# Shaping a nanobody against a bacterial thioesterase

An arginine stands out on a loop of this bacterial thioesterase, offering a charged tip for hydrogen bonds and a long stem for packing. Around it lie other basic residues and nonpolar stretches of strand. The binder is a 124-residue nanobody.

Target sequence: MLIPARFNGPPGSGNGGWCAGVFATAAGAVIGGPAHQVTLRLPPPLDTPLALRDGSILAGDALVAEVTAGADAGDGAPPVPFAEASAASRNYPGLTAHPFPGCFVCGPDRAPGDGLRIFPGPLAGDRTAAPWTVPDDVRAETMWAALDCPGGWAAIGPAGRAFVLGRIAARIGELPAPGAECVVTGSLSAVSGRKATVDSAVYGPDGRRLASARATWLAVI

Starting nanobody: QVQLVESGGSLVQPGGSLRLSCAASGRISDDYSMGWFRQAPGKEREFVAAIALSSGITNYADSAKGRFTLSRDNTKNTVYLQMNSLKPDDTAVYYCAAFEFYYRGVIGPEDDYWGQGTQVTVSS

Nothing here is measured in a lab: both structures and outcomes are computed. Numbering runs sequentially along each chain, without an antibody scheme.

That arginine is the target's Arg41. At the start, the nanobody's CDR1 and CDR3 loops hydrogen-bond to it, CDR2 lies against the target's Leu58, Leu63 and Glu66, and CDR3 also covers the area around the target's Arg167. Each variant makes several replacements in the nanobody and is compared with the current lead, initially the starting design.

## p.Phe101Asp + p.Asp111Tyr

Q: Should this variant be considered a predicted downgrade from the current lead?

A: Yes, a large one. In CDR3, Phe101 rests on a target patch including Thr39, Gly166, Arg167, Thr216 and Leu218. Aspartate gives this up for a backbone hydrogen bond to Arg41, while Tyr111 loses the contact with target Lys195. A small, charged side chain is probably a poor substitute for a broad ring.

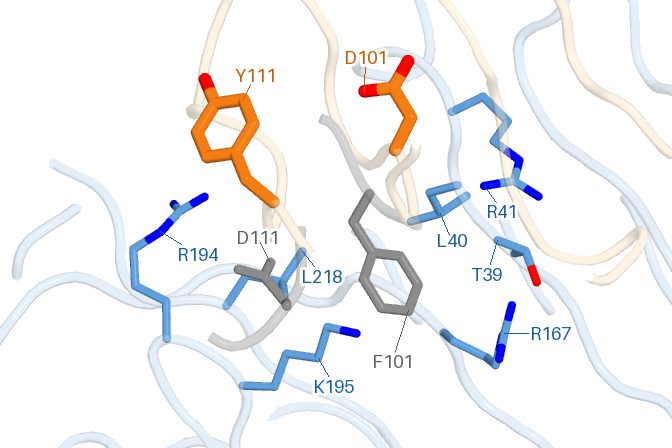
The p.Phe101Asp + p.Asp111Tyr site near target Thr39, Arg41, Arg167 and Lys195, with old side chains gray, new ones orange and target residues blue. In every panel, a dashed line is a polar contact in that particular model; the text counts only contacts that most of the models share.

## p.Tyr32Gly + p.Ala52Gly

Q: Is the predicted effect on affinity enhancing, neutral or detrimental?

A: Detrimental. Tyr32 in CDR1 and Ala52 in CDR2 only graze the target, and the glycines make no lasting contact. Nearby, the nanobody's Ser54 loses its hydrogen bond to target Glu66. Glycine's flexibility may loosen the loops.

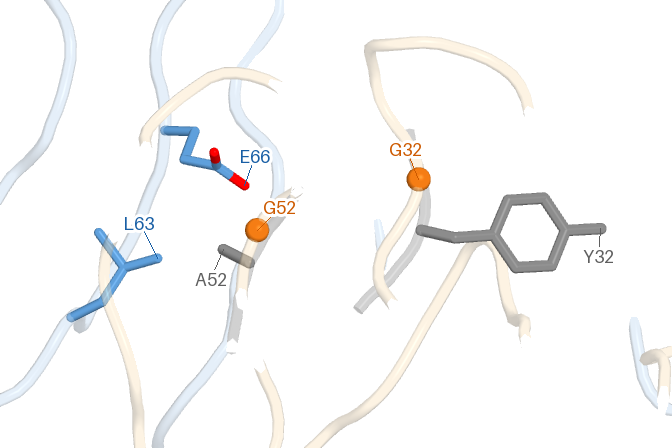
The p.Tyr32Gly + p.Ala52Gly replacements with target Leu63 and Glu66.

## p.Asn59Val + p.Glu100Gln

Q: Is predicted binding weaker or stronger?

A: Much weaker, with no reliable pose. Asn59 in CDR2 hydrogen-bonds to the backbone of target Leu63, which valine's side chain cannot do. Glu100 in CDR3 forms salt bridges with target Arg167 and Lys195, which need the charge glutamine lacks. Either loss could be responsible.

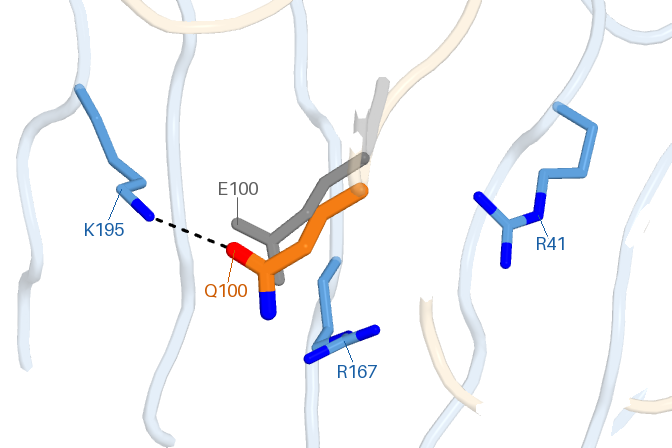
The p.Glu100Gln replacement with target Arg41, Arg167 and Lys195.

## p.Ser55Lys + p.Glu100Lys + p.Ile107Val

Q: Do the predictions make this variant a downgrade?

A: Yes. Lys100 keeps the backbone bond to target Arg41 but loses both salt bridges, bringing positive charge to a basic area. Val107 in CDR3 loses the backbone bond to target Arg194. New salt bridges from the nanobody's Lys55 to target Asp54, and from its Asp31 to target Arg167, apparently do not compensate.

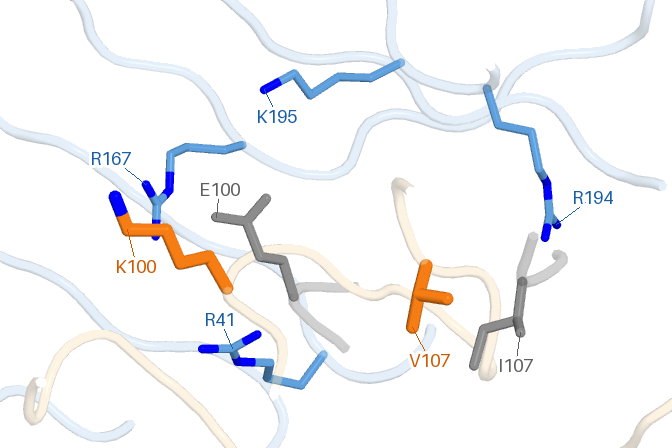
The p.Glu100Lys and p.Ile107Val replacements with target Arg41, Arg167, Arg194 and Lys195.

## p.Ser55Thr + p.Asn59Ser + p.Val106Leu

Q: How should the computed effect on affinity be classified?

A: Strongly detrimental. Thr55 skims the target much as serine does. Ser59 loses the bond to target Leu63, perhaps because it is too short. In CDR3, Val106 nestles against target Leu218, Ala219 and Val220, whereas the longer leucine only brushes Arg194 and Val220.

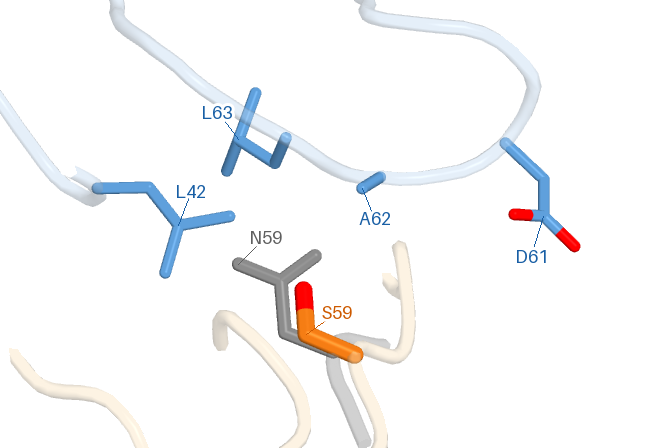
The p.Asn59Ser replacement with target Ala62 and Leu63.

## p.Ile57Val + p.Phe101Trp + p.Gly108Glu

Q: Weaker or stronger, according to the prediction?

A: Much weaker. Val57 retains the contacts with target Leu58 and Leu63, and position 108 remains peripheral. Trp101, however, leaves the phenylalanine's patch for target Arg41 and Leu42, suggesting that the double ring does not fit there.

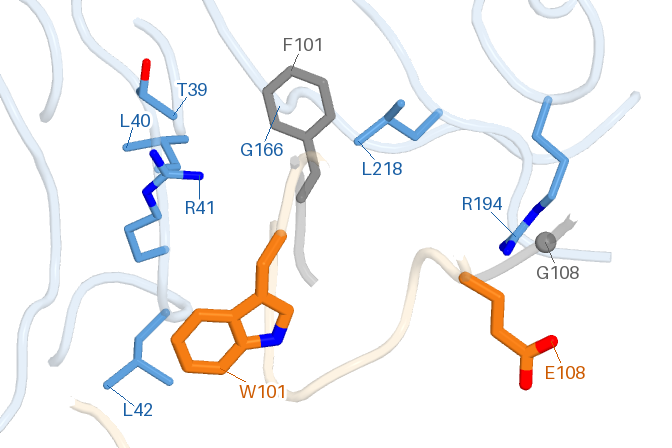
The p.Phe101Trp and p.Gly108Glu replacements with target Thr39, Arg41, Leu42 and Arg194.

## p.Asn59Leu + p.Val106Gln

Q: Is this variant expected to be a step down from the current lead?

A: Yes, a steep one, and no pose can be trusted. Leucine cannot supply Asn59's side-chain hydrogen bond, and glutamine puts a polar group where Val106 meets nonpolar target residues. Both are plausible causes.

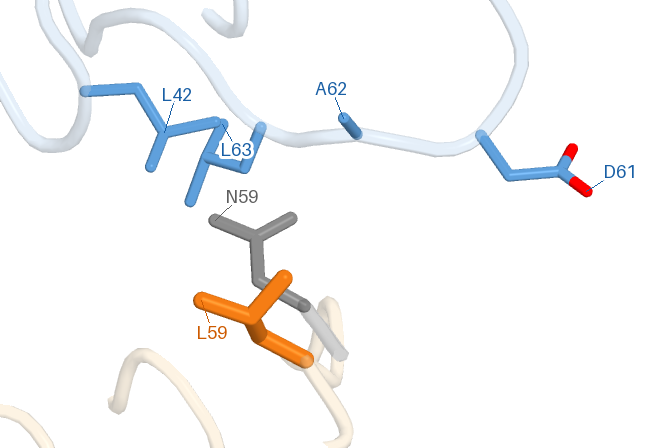
The p.Asn59Leu replacement with target Ala62 and Leu63.

## p.Gly105Tyr + p.Glu110Gly

Q: Enhancing, neutral or detrimental for modelled affinity?

A: Enhancing. Gly105 in CDR3 has no lasting contact, but tyrosine lies against target Val164 and Val220 and bonds through its backbone to Arg194. The nanobody's Tyr102 takes over from Tyr103 on target Pro43 and Val164. The added nonpolar coverage probably outweighs losing Glu110's contact with target Gly193. This variant becomes the current lead.

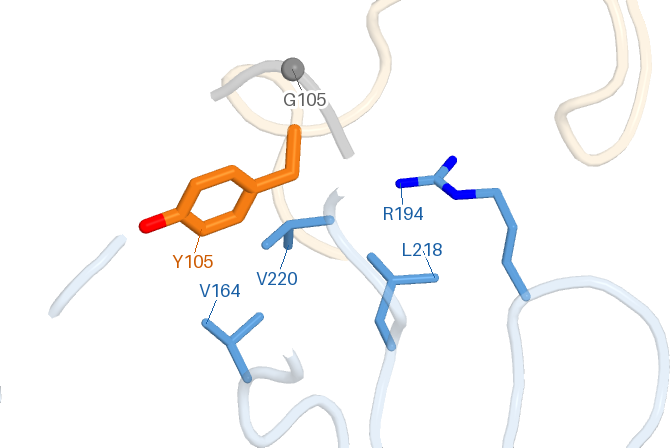
The p.Gly105Tyr replacement with target Val164, Arg194, Leu218 and Val220.

## p.Ser33Lys + p.Glu100Pro

Q: Is this nanobody predicted to bind more weakly or more strongly?

A: Far more weakly, without a dependable pose. Lysine adds positive charge where Ser33 in CDR1 grazes target Arg41. Proline removes the charge behind Glu100's salt bridges and constrains the backbone. Repulsion and distortion may both contribute.

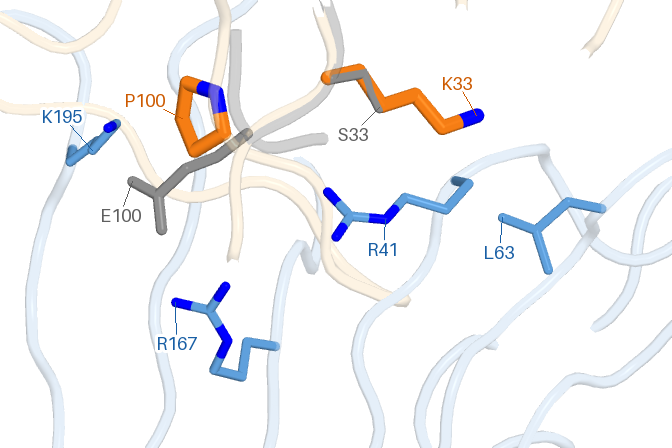
The p.Ser33Lys + p.Glu100Pro variant laid onto the earlier design's pose, with target Arg41, Arg167 and Lys195.

## p.Tyr102Phe + p.Pro109Arg

Q: Should this variant count as a computed downgrade?

A: No, an upgrade, and it becomes the current lead. Phe102 loses tyrosine's hydrogen bond to the backbone of target Leu165, but stays on Leu40, Leu42, Pro43 and Val164 and also meets Arg41. Arg109 merely brushes target Arg194, where proline has no steady contact. The mostly nonpolar surroundings may suit phenylalanine, though the contacts do not clearly explain the gain.

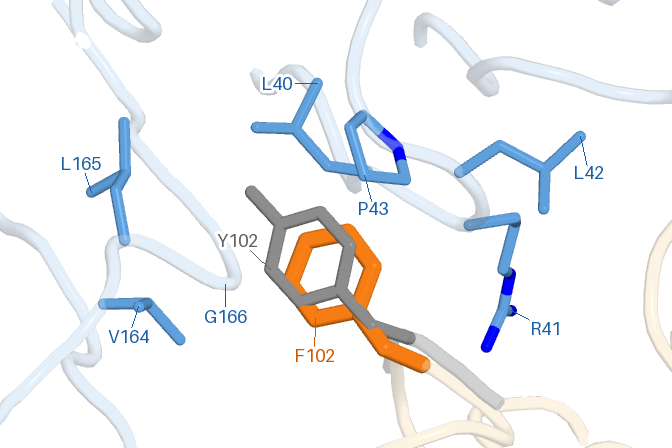
The p.Tyr102Phe replacement with target Leu40, Leu42, Pro43, Val164 and Leu165.

## p.Ser55Arg + p.Asp111Trp

Q: How does the predicted effect on affinity classify?

A: Strongly detrimental. Where Ser55 hydrogen-bonds to target Glu66, arginine forms a salt bridge and bonds to nearby target backbone. But Trp111 loses target Lys195, and the nanobody's Tyr105 loses Val164, Arg194 and Val220. Gains at CDR2 seem unable to offset a disturbed CDR3.

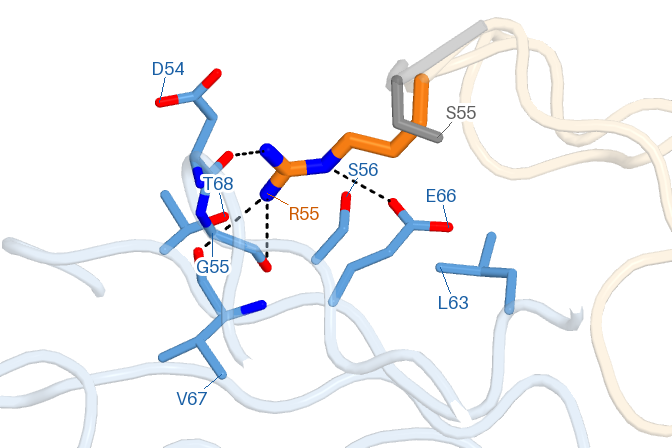
The p.Ser55Arg replacement with target Asp54, Gly55, Glu66 and Val67.

## p.Phe101Arg + p.Asp112Arg

Q: Weaker or stronger in the model?

A: Much weaker, with no credible pose. Arg101 replaces the ring beside target Arg167, and Arg112 replaces a CDR3 aspartate that forms a salt bridge with target Arg194. Both probably face like charges.

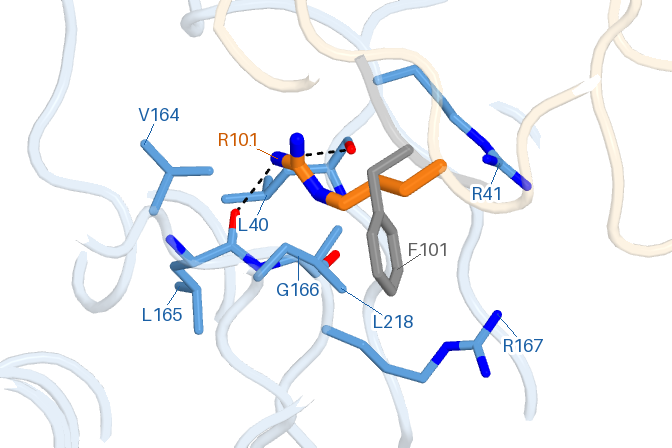
The p.Phe101Arg replacement with target Gly166, Arg167 and Leu218.

## p.Ser33Met + p.Ser54Tyr + p.Phe102Ala

Q: Is this variant predicted to fall behind the current lead?

A: No, it moves ahead and is carried forward. Met33 packs against target Arg41, which serine only grazes. Tyr54 trades a hydrogen bond to target Glu66 for packing on Glu66 and Thr68, while neighbouring Ser55 adds contacts with Glu66. Ala102 keeps only target Leu42. The new CDR1 and CDR2 packing may outweigh the lost ring, but no replacement can be credited alone.

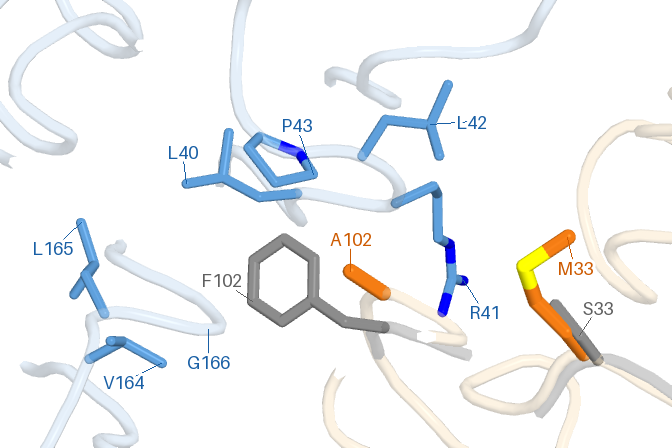
The p.Ser33Met and p.Phe102Ala replacements with target Leu40, Arg41, Leu42 and Pro43.

## p.Met33Ser + p.Phe101Tyr

Q: Is the expected effect on affinity enhancing, neutral or detrimental?

A: Detrimental. Ser33 gives up the packing on target Arg41. Tyr101 covers the same patch as phenylalanine, but the nanobody's Glu100 loses its salt bridge to target Arg167, and its Tyr105 loses target Leu218. The shorter side chain at 33, the added hydroxyl at 101, or both may be responsible.

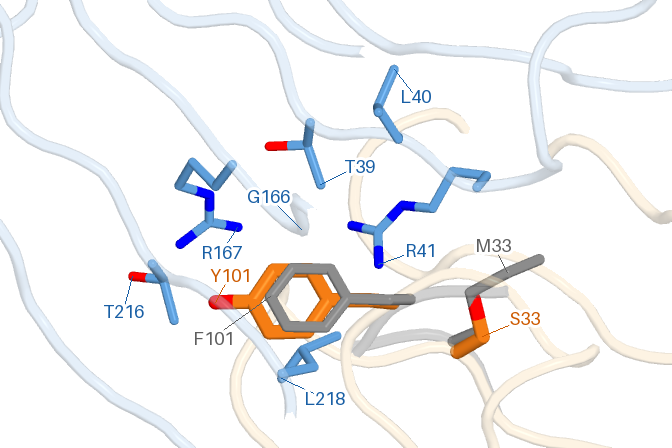
The p.Met33Ser + p.Phe101Tyr replacements with target Thr39, Arg41, Arg167 and Leu218.

## p.Tyr32Arg + p.Ile57Thr

Q: Does predicted binding become weaker or stronger?

A: Much weaker. Arg32 brings positive charge near target Arg41, though it hardly makes contact. Ile57 in CDR2 spans target Leu58 and Leu63, while the smaller, more polar threonine keeps only Leu63. The nanobody's Asp31, Ser55 and Ala102 also lose packing, suggesting a wider loosening.

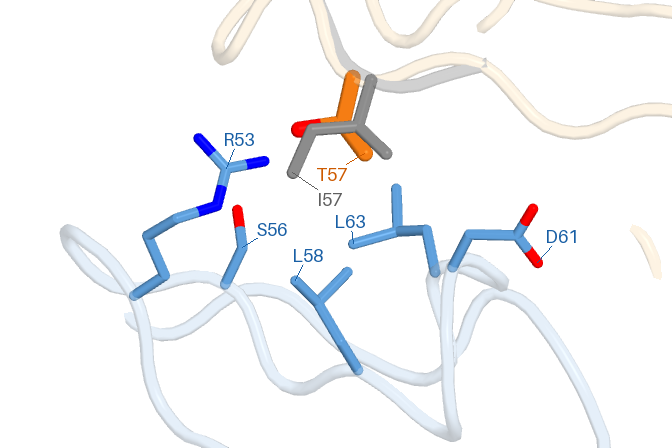
The p.Ile57Thr replacement with target Leu58 and Leu63.

## p.Asp31Ser + p.Ala102Thr

Q: Would the predictions call this variant a downgrade?

A: Yes. Ser31 in CDR1 keeps the backbone bond to target Arg41 but loses aspartate's salt bridge and packing with Arg167. Thr102 exchanges packing on target Leu42 for a hydrogen bond to Arg41's backbone, and neighbouring CDR3 contacts shift. The lost charge pair is a plausible cause.

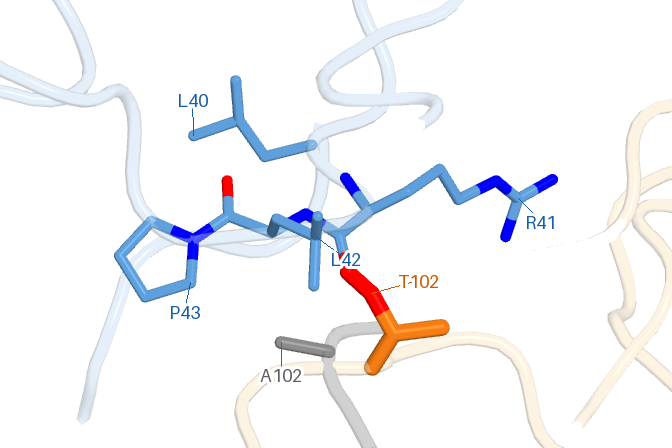
The p.Ala102Thr replacement with target Leu40, Arg41, Leu42 and Pro43.

## The resulting nanobody

The best design carries p.Ser33Met + p.Ser54Tyr + p.Tyr102Ala + p.Gly105Tyr + p.Pro109Arg + p.Glu110Gly. It is predicted to bind far better than the start, with a confidently modelled interface.

Final sequence: QVQLVESGGSLVQPGGSLRLSCAASGRISDDYMMGWFRQAPGKEREFVAAIALYSGITNYADSAKGRFTLSRDNTKNTVYLQMNSLKPDDTAVYYCAAFEFAYRYVIGRGDDYWGQGTQVTVSS

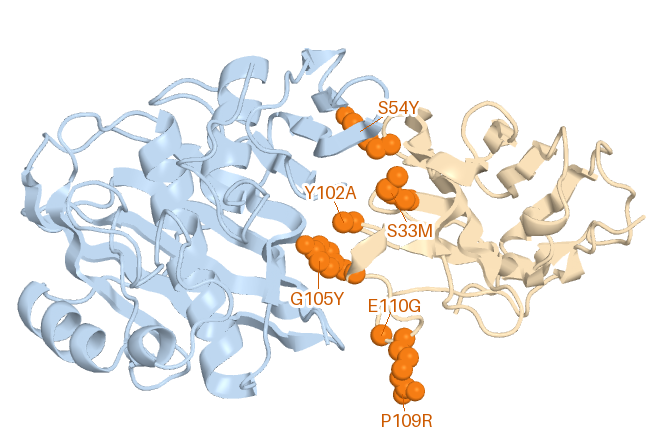
The whole final complex, with the target pale blue, the nanobody pale orange and side chains that differ from the start as orange spheres.

## What this target wants

Because the replacements come in groups, preferences at single positions are inferences. The predictions favor acidic nanobody residues facing the target's basic cluster: Asp31 and Glu100 at Arg167, Glu100 and Asp111 at Lys195, and Asp112 at Arg194.

They also favor well-fitted packing, with Phe101 on the patch around target Gly166, Tyr105 over Val164, Leu218 and Val220, and Met33 against Arg41. Position 102 can do without a ring. In CDR2, the favored arrangement has Tyr54 and Ser55 at target Glu66, a nonpolar residue at 57 across Leu58 and Leu63, and Asn59 bonding to Leu63's backbone.

The predictions argue against removing or reversing the acidic charges, placing positive residues at 32 or 33, and replacing Phe101 or Asn59. A new salt bridge is not expected to help when it comes at the cost of established CDR3 contacts.